The target is a cupin domain-containing protein from an Actinomycetes bacterium. Its site combines several β-strands with adjoining glycine-rich loops, and the binder is a nanobody, numbered sequentially rather than by an antibody scheme.

Target sequence: MTSYRLVDAADFEGRRKPVARELGARAVKLNQFDSQPGQGGHEHDERESGQEEVYVALRGSGVLRVDGEEVPLEPGRYVLVEPEATRQVVAGPEGLSYAVVGAVVESGS

Starting nanobody: QVQLVESGGGLVQPGRSLRLSCAASGYTVRKRAQAWYRQAPGKQRELVASIFIRDITLYADSVKGRFTISRDNGKNTVYLQMNSLKPEDTAVYYCNVFRSDYWGQGTQVTVSS

Predicted complex (target, then binder):
């Protein structure tokens, strides 16, 4: 028996890699996305889930759009997005590999 | 009726420069992300440069430091400044409203001694 579980990004197919779900994480959401040059993610918000999300670039570069603002995504930059904000990630010419880490914002904590 | 018309291509020697222009009509270049793609013979079209609404610019590694994407909102025109041209830059260059079906007709760039 072990106190940890692991997966590798290579164990997943497709752009979206539901890492935390595959690990069986109970409290933390984590997805990795491997986007090709010019590929955009889904435009959405997290109002219904109530999750705040941190966007983390792993390789390449792109742009995170948040409520009509644009933020460059590149390794070493971290962006917190509030649940209510409409967001979309668009990969640049080198593609973009990024992770999104989420957790529910507890009210009245 | 979005229209994109590229110009400025031609035959040049290695090490020289060219500036491509993309005259846009039917939309405002300030309000849309813009891109340049290229397609060499026998190769798939590749994204070379993009400019986002807030003027964030991103480049393919093969052209970084040599190519510059820009726009002139007063002329509703997008540019690609290509410096230190190499034979491997030989391609048809296409202007595109980024992540859309709106493309120009292309302009040929040939870099050859």
């Amino acid at each position: 028996m072990t106190s940890y579980r692991l997966v590798d990004a290579a164990d997943f197919e497709g752009r979206r890699k539901p890492v935390a779900r595959e690990l069986g994480a109970r409290a933390v959401k984590l997805n990795q996305f491997d986007s090709q040059p010019g590929q955009g993610g889904h435009e959405h918000d997290e109002r219904e889930s109530g999750q705040e999300e941190v966007y983390v670039a792993l390789r390449g570069s792109g742009v995170l759009r948040v409520d009509g603002e644009e933020v460059p995504l590149e390794p070493g930059r971290y962006v917190l997005v509030e649940p209510e904000a409409t967001r979309q990630v668009v990969a640049g010419p080198e593609g973009l590999s990024y992770a999104v880490v989420g957790a529910v914002v507890e009210s009245g904590s | 009726q979005v229209q994109l018309v590229e110009s400025g291509g031609g035959l040049v020697q290695p090490g020289r420069s060219l500036r491509l222009s993309c005259a846009a009509s039917g939309y405002t270049v300030r309000k849309r992300a813009q891109a340049w793609y290229r397609q060499a013979p026998g190769k798939q079209r590749e994204l070379v440069a993009s400019i986002f609404i807030r003027d964030i610019t991103l480049y393919a590694d093969s052209v970084k430091g040599r190519f510059t994407i820009s726009r002139d909102n007063g002329k509703n025109t997008v540019y690609l400044q290509m410096n230190s041209l190499k034979p491997e830059d030989t391609a048809v260059y296409y202007c595109n409203v980024f992540r859309s079906d709106y493309w120009g007709q292309g302009t040929q760039v040939t870099v050859s001694s």

In the starting complex, binder CDR2 lies over target V63, E70 and V90, CDR3 reaches target G38, and the framework meets target P37, P93 and E94. All structures and binding changes here are computed, not measured in the lab. Mutations always refer to the binder, and each design is compared with the current lead, initially the starting nanobody.

## Design 1

A33D in CDR1 is predicted to be harmful. Binder A33 has no stable target contact, and the mutant cannot be placed reliably. An acid near target E70 may be unfavorable in this background, but no contacts are available to confirm that.

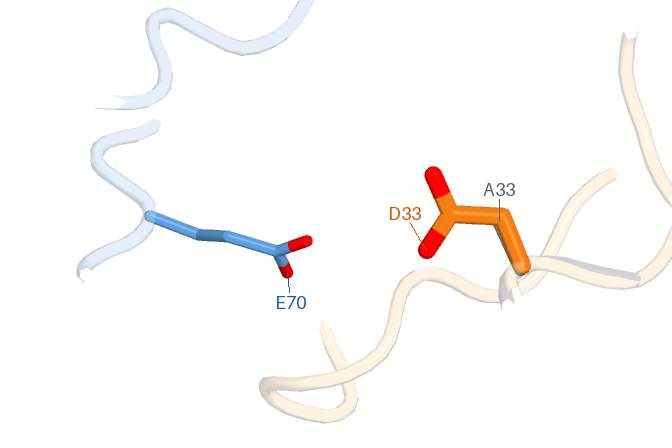
A33D is overlaid on the lead's pose near target E70, with the old side chain gray, the new one orange and the target blue. Dashes in these pictures mark polar contacts in a single prediction; the text goes by what most predictions agree on, which may be fewer bonds.

## Design 2

With F52Y and I53M in CDR2, predicted affinity is much lower. In the lead, F52 covers hydrophobic target V63 and V90, while I53 forms a backbone hydrogen bond with target E70. The mutant has no dependable binding mode, leaving the cause unresolved.

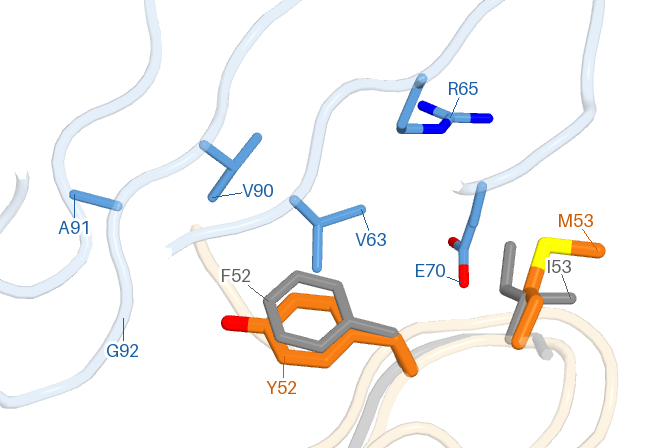
F52Y and I53M are overlaid on the lead's pose beside target V63, R65, E70 and V90.

## Design 3

The combination of I53V, I56T and R99Q ranks far lower. It shortens residue 53, puts a polar group where I56 meets target V63, E70 and P72, and replaces the CDR3 arginine that hydrogen-bonds to target G38. Its placement is uncertain, and the effects cannot be separated.

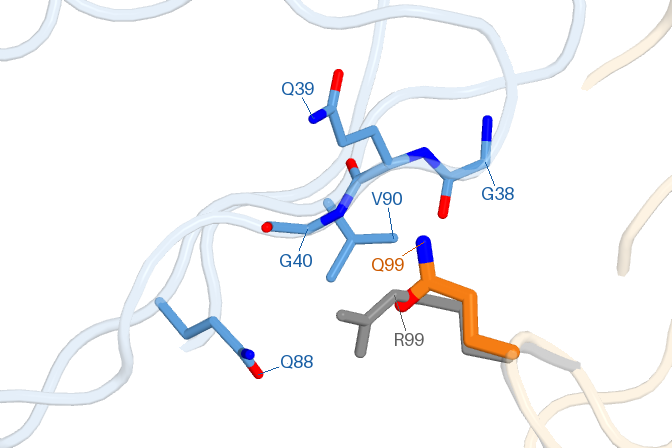
R99Q is overlaid on the lead's pose near target G38, G40 and V90.

## Design 4

R30S in CDR1 makes the modelled interaction stronger, and this design becomes the current lead. Neither side chain holds a steady contact with the target. Binder I56 gains contact with target V71, so the benefit may come indirectly from a small shift in fit.

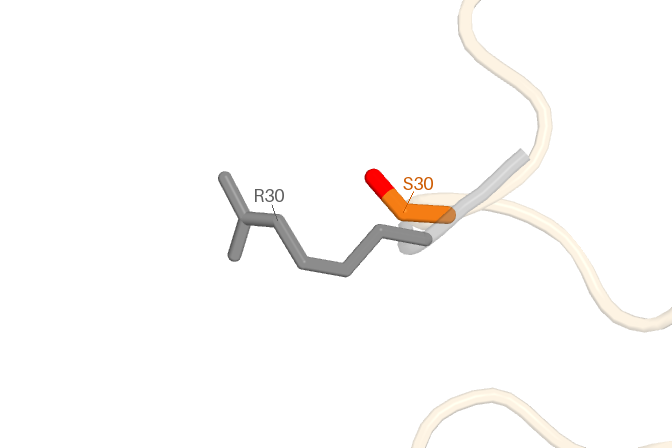
R30S is shown with no target residue close enough to draw.

## Design 5

T28S with R99Q is disfavored by the calculation. Binder residue 28 stays clear of the target. R99 hydrogen-bonds to the backbone of target G38 and rests against G38, G40 and V90, whereas Q99 retains only V90. Losing hold of the glycine loop plausibly contributes.

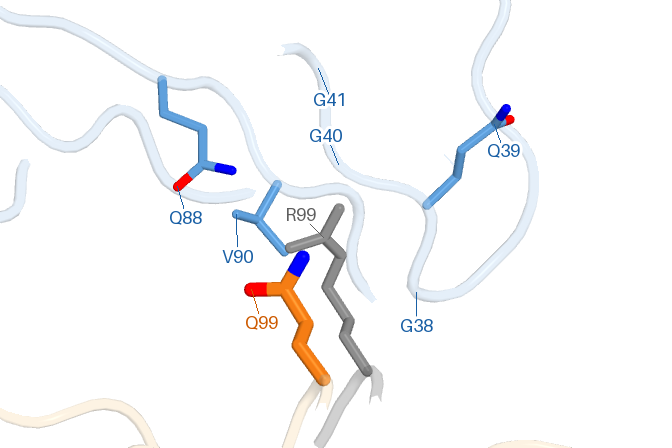
R99Q is shown beside target G38, G40 and V90.

## Design 6

The modelled interaction gets much weaker with I53T and R54L. Both positions keep their backbone hydrogen bonds to target E70, and T53 adds another bond to it. L54 lies against target E69 and E70 but lacks the arginine's salt bridge to E69 and hydrogen bond to G68. Leucine may suit this acidic edge poorly, though I53T could share the cost.

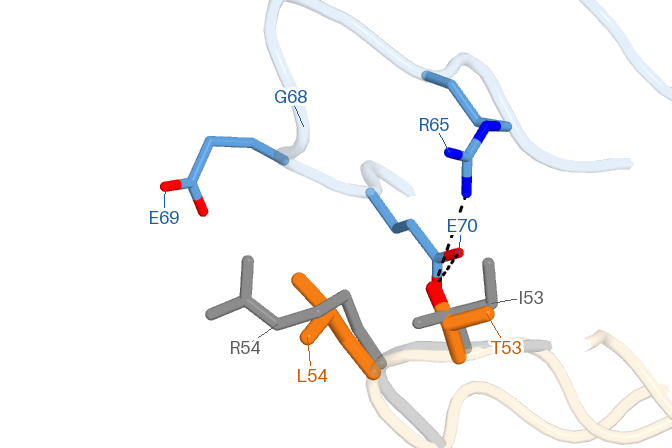
R54L and I53T are shown with target R65, G68, E69 and E70.

## Design 7

F52R, I53Q and R99K together are strongly disfavored by the calculation, and no reliable complex emerges. The lead's F52 sits on target V63 and V90, where a charged replacement is chemically a poor match. The other two mutations also alter contacting residues, so this explanation is tentative.

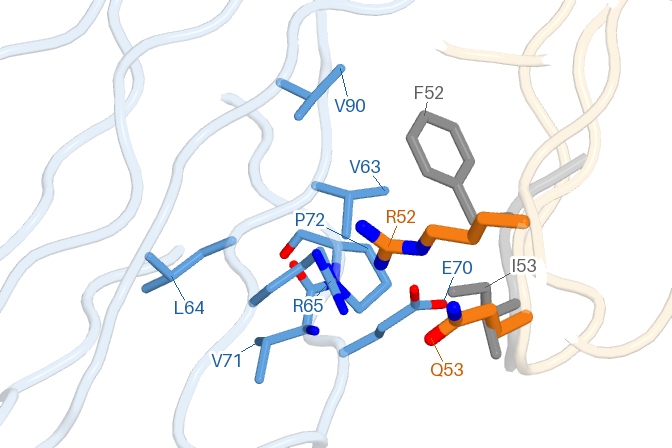
F52R and I53Q are overlaid on the lead's pose near target V63, R65, E70 and V90.

## Design 8

A33D with R54S ranks higher and becomes the current lead. D33 forms a salt bridge with target R65, despite lying near the like-charged E70. S54 gives up the arginine's links to target G68 and E69, but keeps the backbone bond to E70 and adds a further hydrogen bond there. Binder I53 loses its backbone bond to E70.

A33D alone was harmful in design 1, so its effect appears to depend on R54S, the earlier R30S, or both.

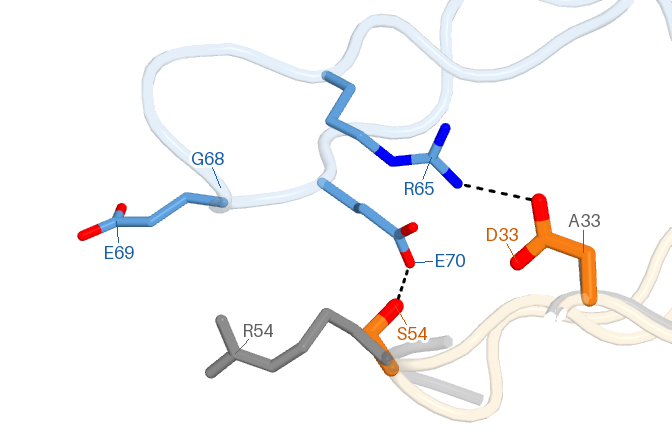
R54S and A33D are shown with target R65, G68, E69 and E70.

## Design 9

R99N lowers predicted affinity. The arginine hydrogen-bonds to the target G38 backbone and contacts V90, while asparagine only grazes Q88. The shorter side chain probably cannot reach the glycine loop.

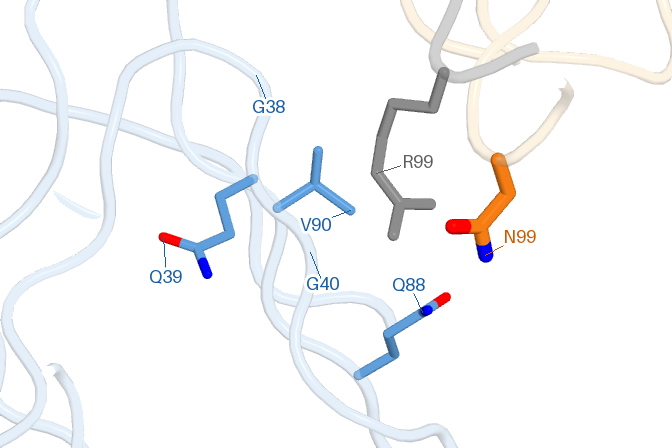
R99N is shown near target G38, Q88 and V90.

## Design 10

Q34N, F98L and R99Q are jointly predicted to be helpful, giving a new current lead. Binder residue 34 makes no lasting target contact before or after. L98 keeps the contact with target G38 but leaves V90, and Q99 moves the hydrogen bond from the G38 backbone to that of G40. Binder I53 regains its backbone bond to target E70 and now contacts R65.

Q99 did not reach the loop in design 5, so its neighbors may determine whether it can. No single mutation can be credited.

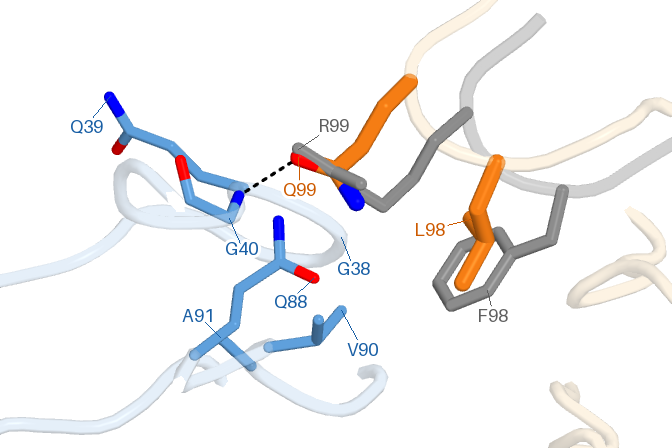
R99Q and F98L are shown beside target G38, G40 and V90.

## Design 11

With D33E and I53T, the design ranks far lower. E33 preserves both the salt bridge to target R65 and the proximity to E70. T53 adds a hydrogen bond to E70 but loses the isoleucine's packing against R65 and E70. That packing may be worth more than the bond, although the longer acid could also fit less well.

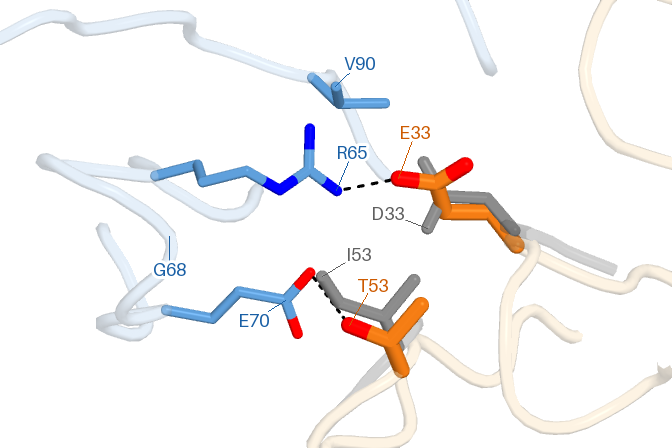
D33E and I53T are shown with target R65 and E70.

## Design 12

F52Y with S54G is predicted to be very harmful. Y52 still covers target V63 and V90 and adds a hydrogen bond to the A91 backbone. G54, however, loses the serine's hydrogen bonds to target E70 and only brushes it. This loss, perhaps with added loop flexibility, is a plausible cause, but the tyrosine is not tested alone.

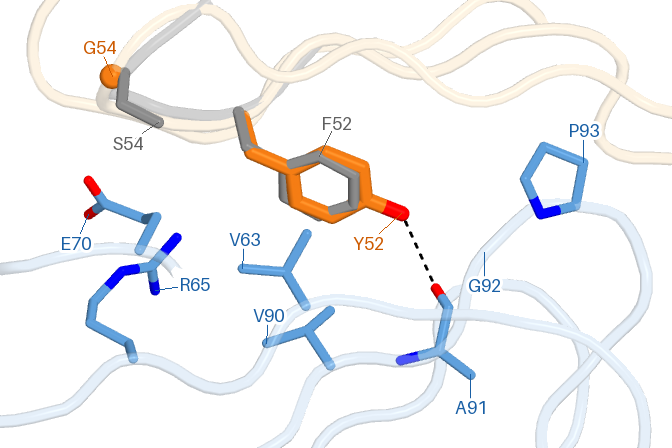
F52Y and S54G are shown with target V63, E70, V90 and A91.

## Design 13

Predicted affinity falls sharply with S50D, F52V and L98V, and the binding mode becomes uncertain. In the lead, S50 lightly contacts target G92 and P93, F52 covers V63 and V90, and L98 meets G38. Shrinking both hydrophobic residues and adding a nearby charge may undermine the nonpolar center of the interface.

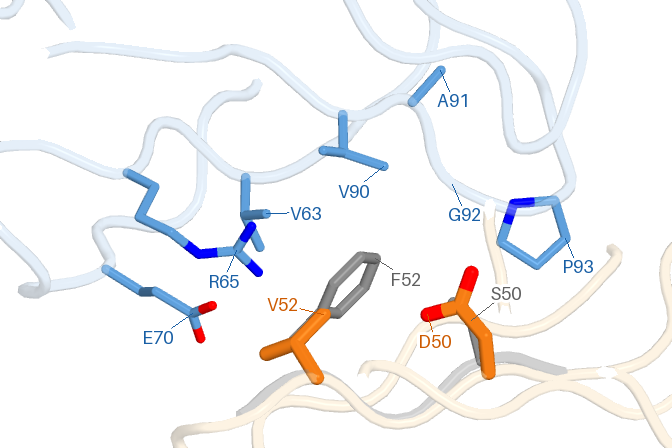
F52V and S50D are overlaid on the lead's pose near target V63, V90, G92 and P93.

## Design 14

S54L with L98F weakens the modelled interaction greatly, leaving no trustworthy complex. Leucine cannot supply the serine's side-chain hydrogen bond to target E70. L98F restores the phenylalanine that contacted target G38 and V90 in earlier leads, though it may fit differently in this background.

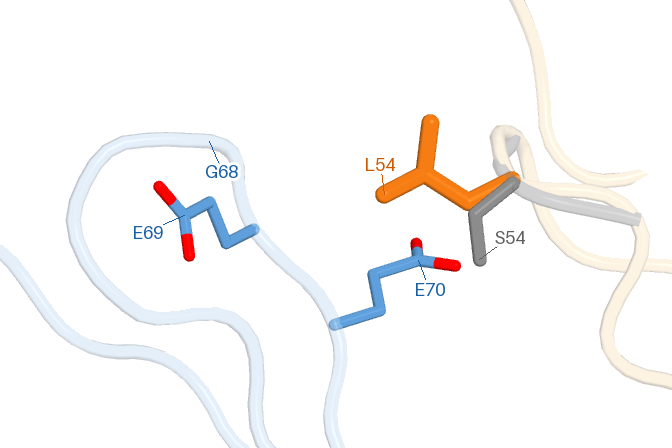
S54L is overlaid on the lead's pose beside target G68, E69 and E70.

## Design 15

D33I and Y59F give a design that ranks much lower and cannot be positioned with confidence. Isoleucine removes the charge that pairs with target R65, while Y59 has only marginal contact with target P93 and E94. The lost salt bridge is the likelier cause, though it is not isolated.

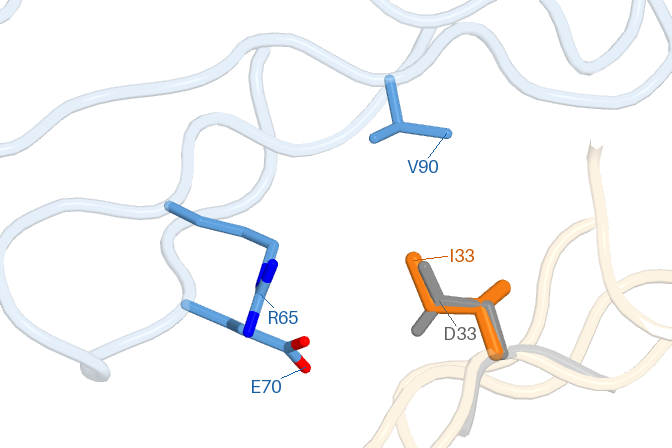
D33I is shown near target R65, E70 and V90.

## Design 16

V29I with S54L is disfavored by the calculation. Binder residue 29 stays away from the target. L54 keeps the backbone bond to target E70 and lies against E69 and E70, but loses the serine's additional hydrogen bond. As in designs 6 and 14, a nonpolar side chain seems ill suited to this acidic edge.

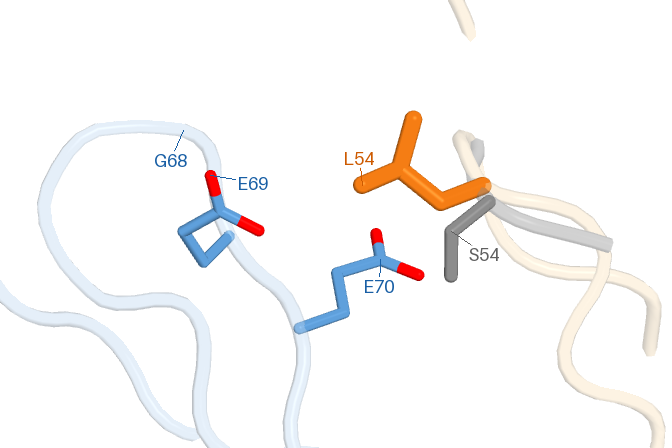
S54L is shown with target G68, E69 and E70.

## Final design and target preferences

Design 10 is the best overall, carrying R30S, A33D, Q34N, R54S, F98L and R99Q. It ranks far higher than the starting nanobody, and its interface is predicted with confidence.

Final sequence: QVQLVESGGGLVQPGRSLRLSCAASGYTVSKRDNAWYRQAPGKQRELVASIFISDITLYADSVKGRFTISRDNGKNTVYLQMNSLKPEDTAVYYCNVLQSDYWGQGTQVTVSS

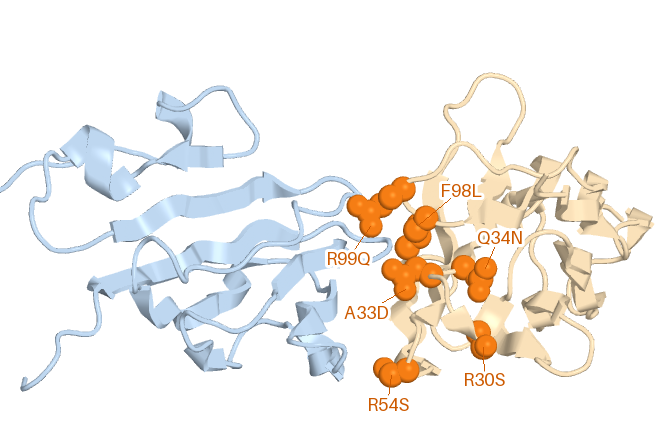
The final complex is shown with the target pale blue, the binder pale orange and the mutated side chains as orange spheres.

The predictions favor a hydrophobic center, with binder F52 over target V63 and V90, I56 against V63 and P72, and L58 against S61, G62, G92 and P93. Framework L47 and D61 contact target P37/P93 and E94, respectively. L47, L58 and D61 are never varied, so their preferences are untested.

At the charged edge, the calculation favors binder I53 against target R65 and E70, a small hydrogen-bonding S54 at E70, and D33 paired with R65 when S30 and S54 are present. In CDR3, it favors a polar residue 99 long enough to reach the backbone of target G38 or G40: arginine, or glutamine alongside L98 and N34.

The predictions argue against asparagine at 99, leucine or glycine at 54, and replacing F52 or I53. Apart from R99N, these mutations appear only in combinations, so the individual warnings are provisional.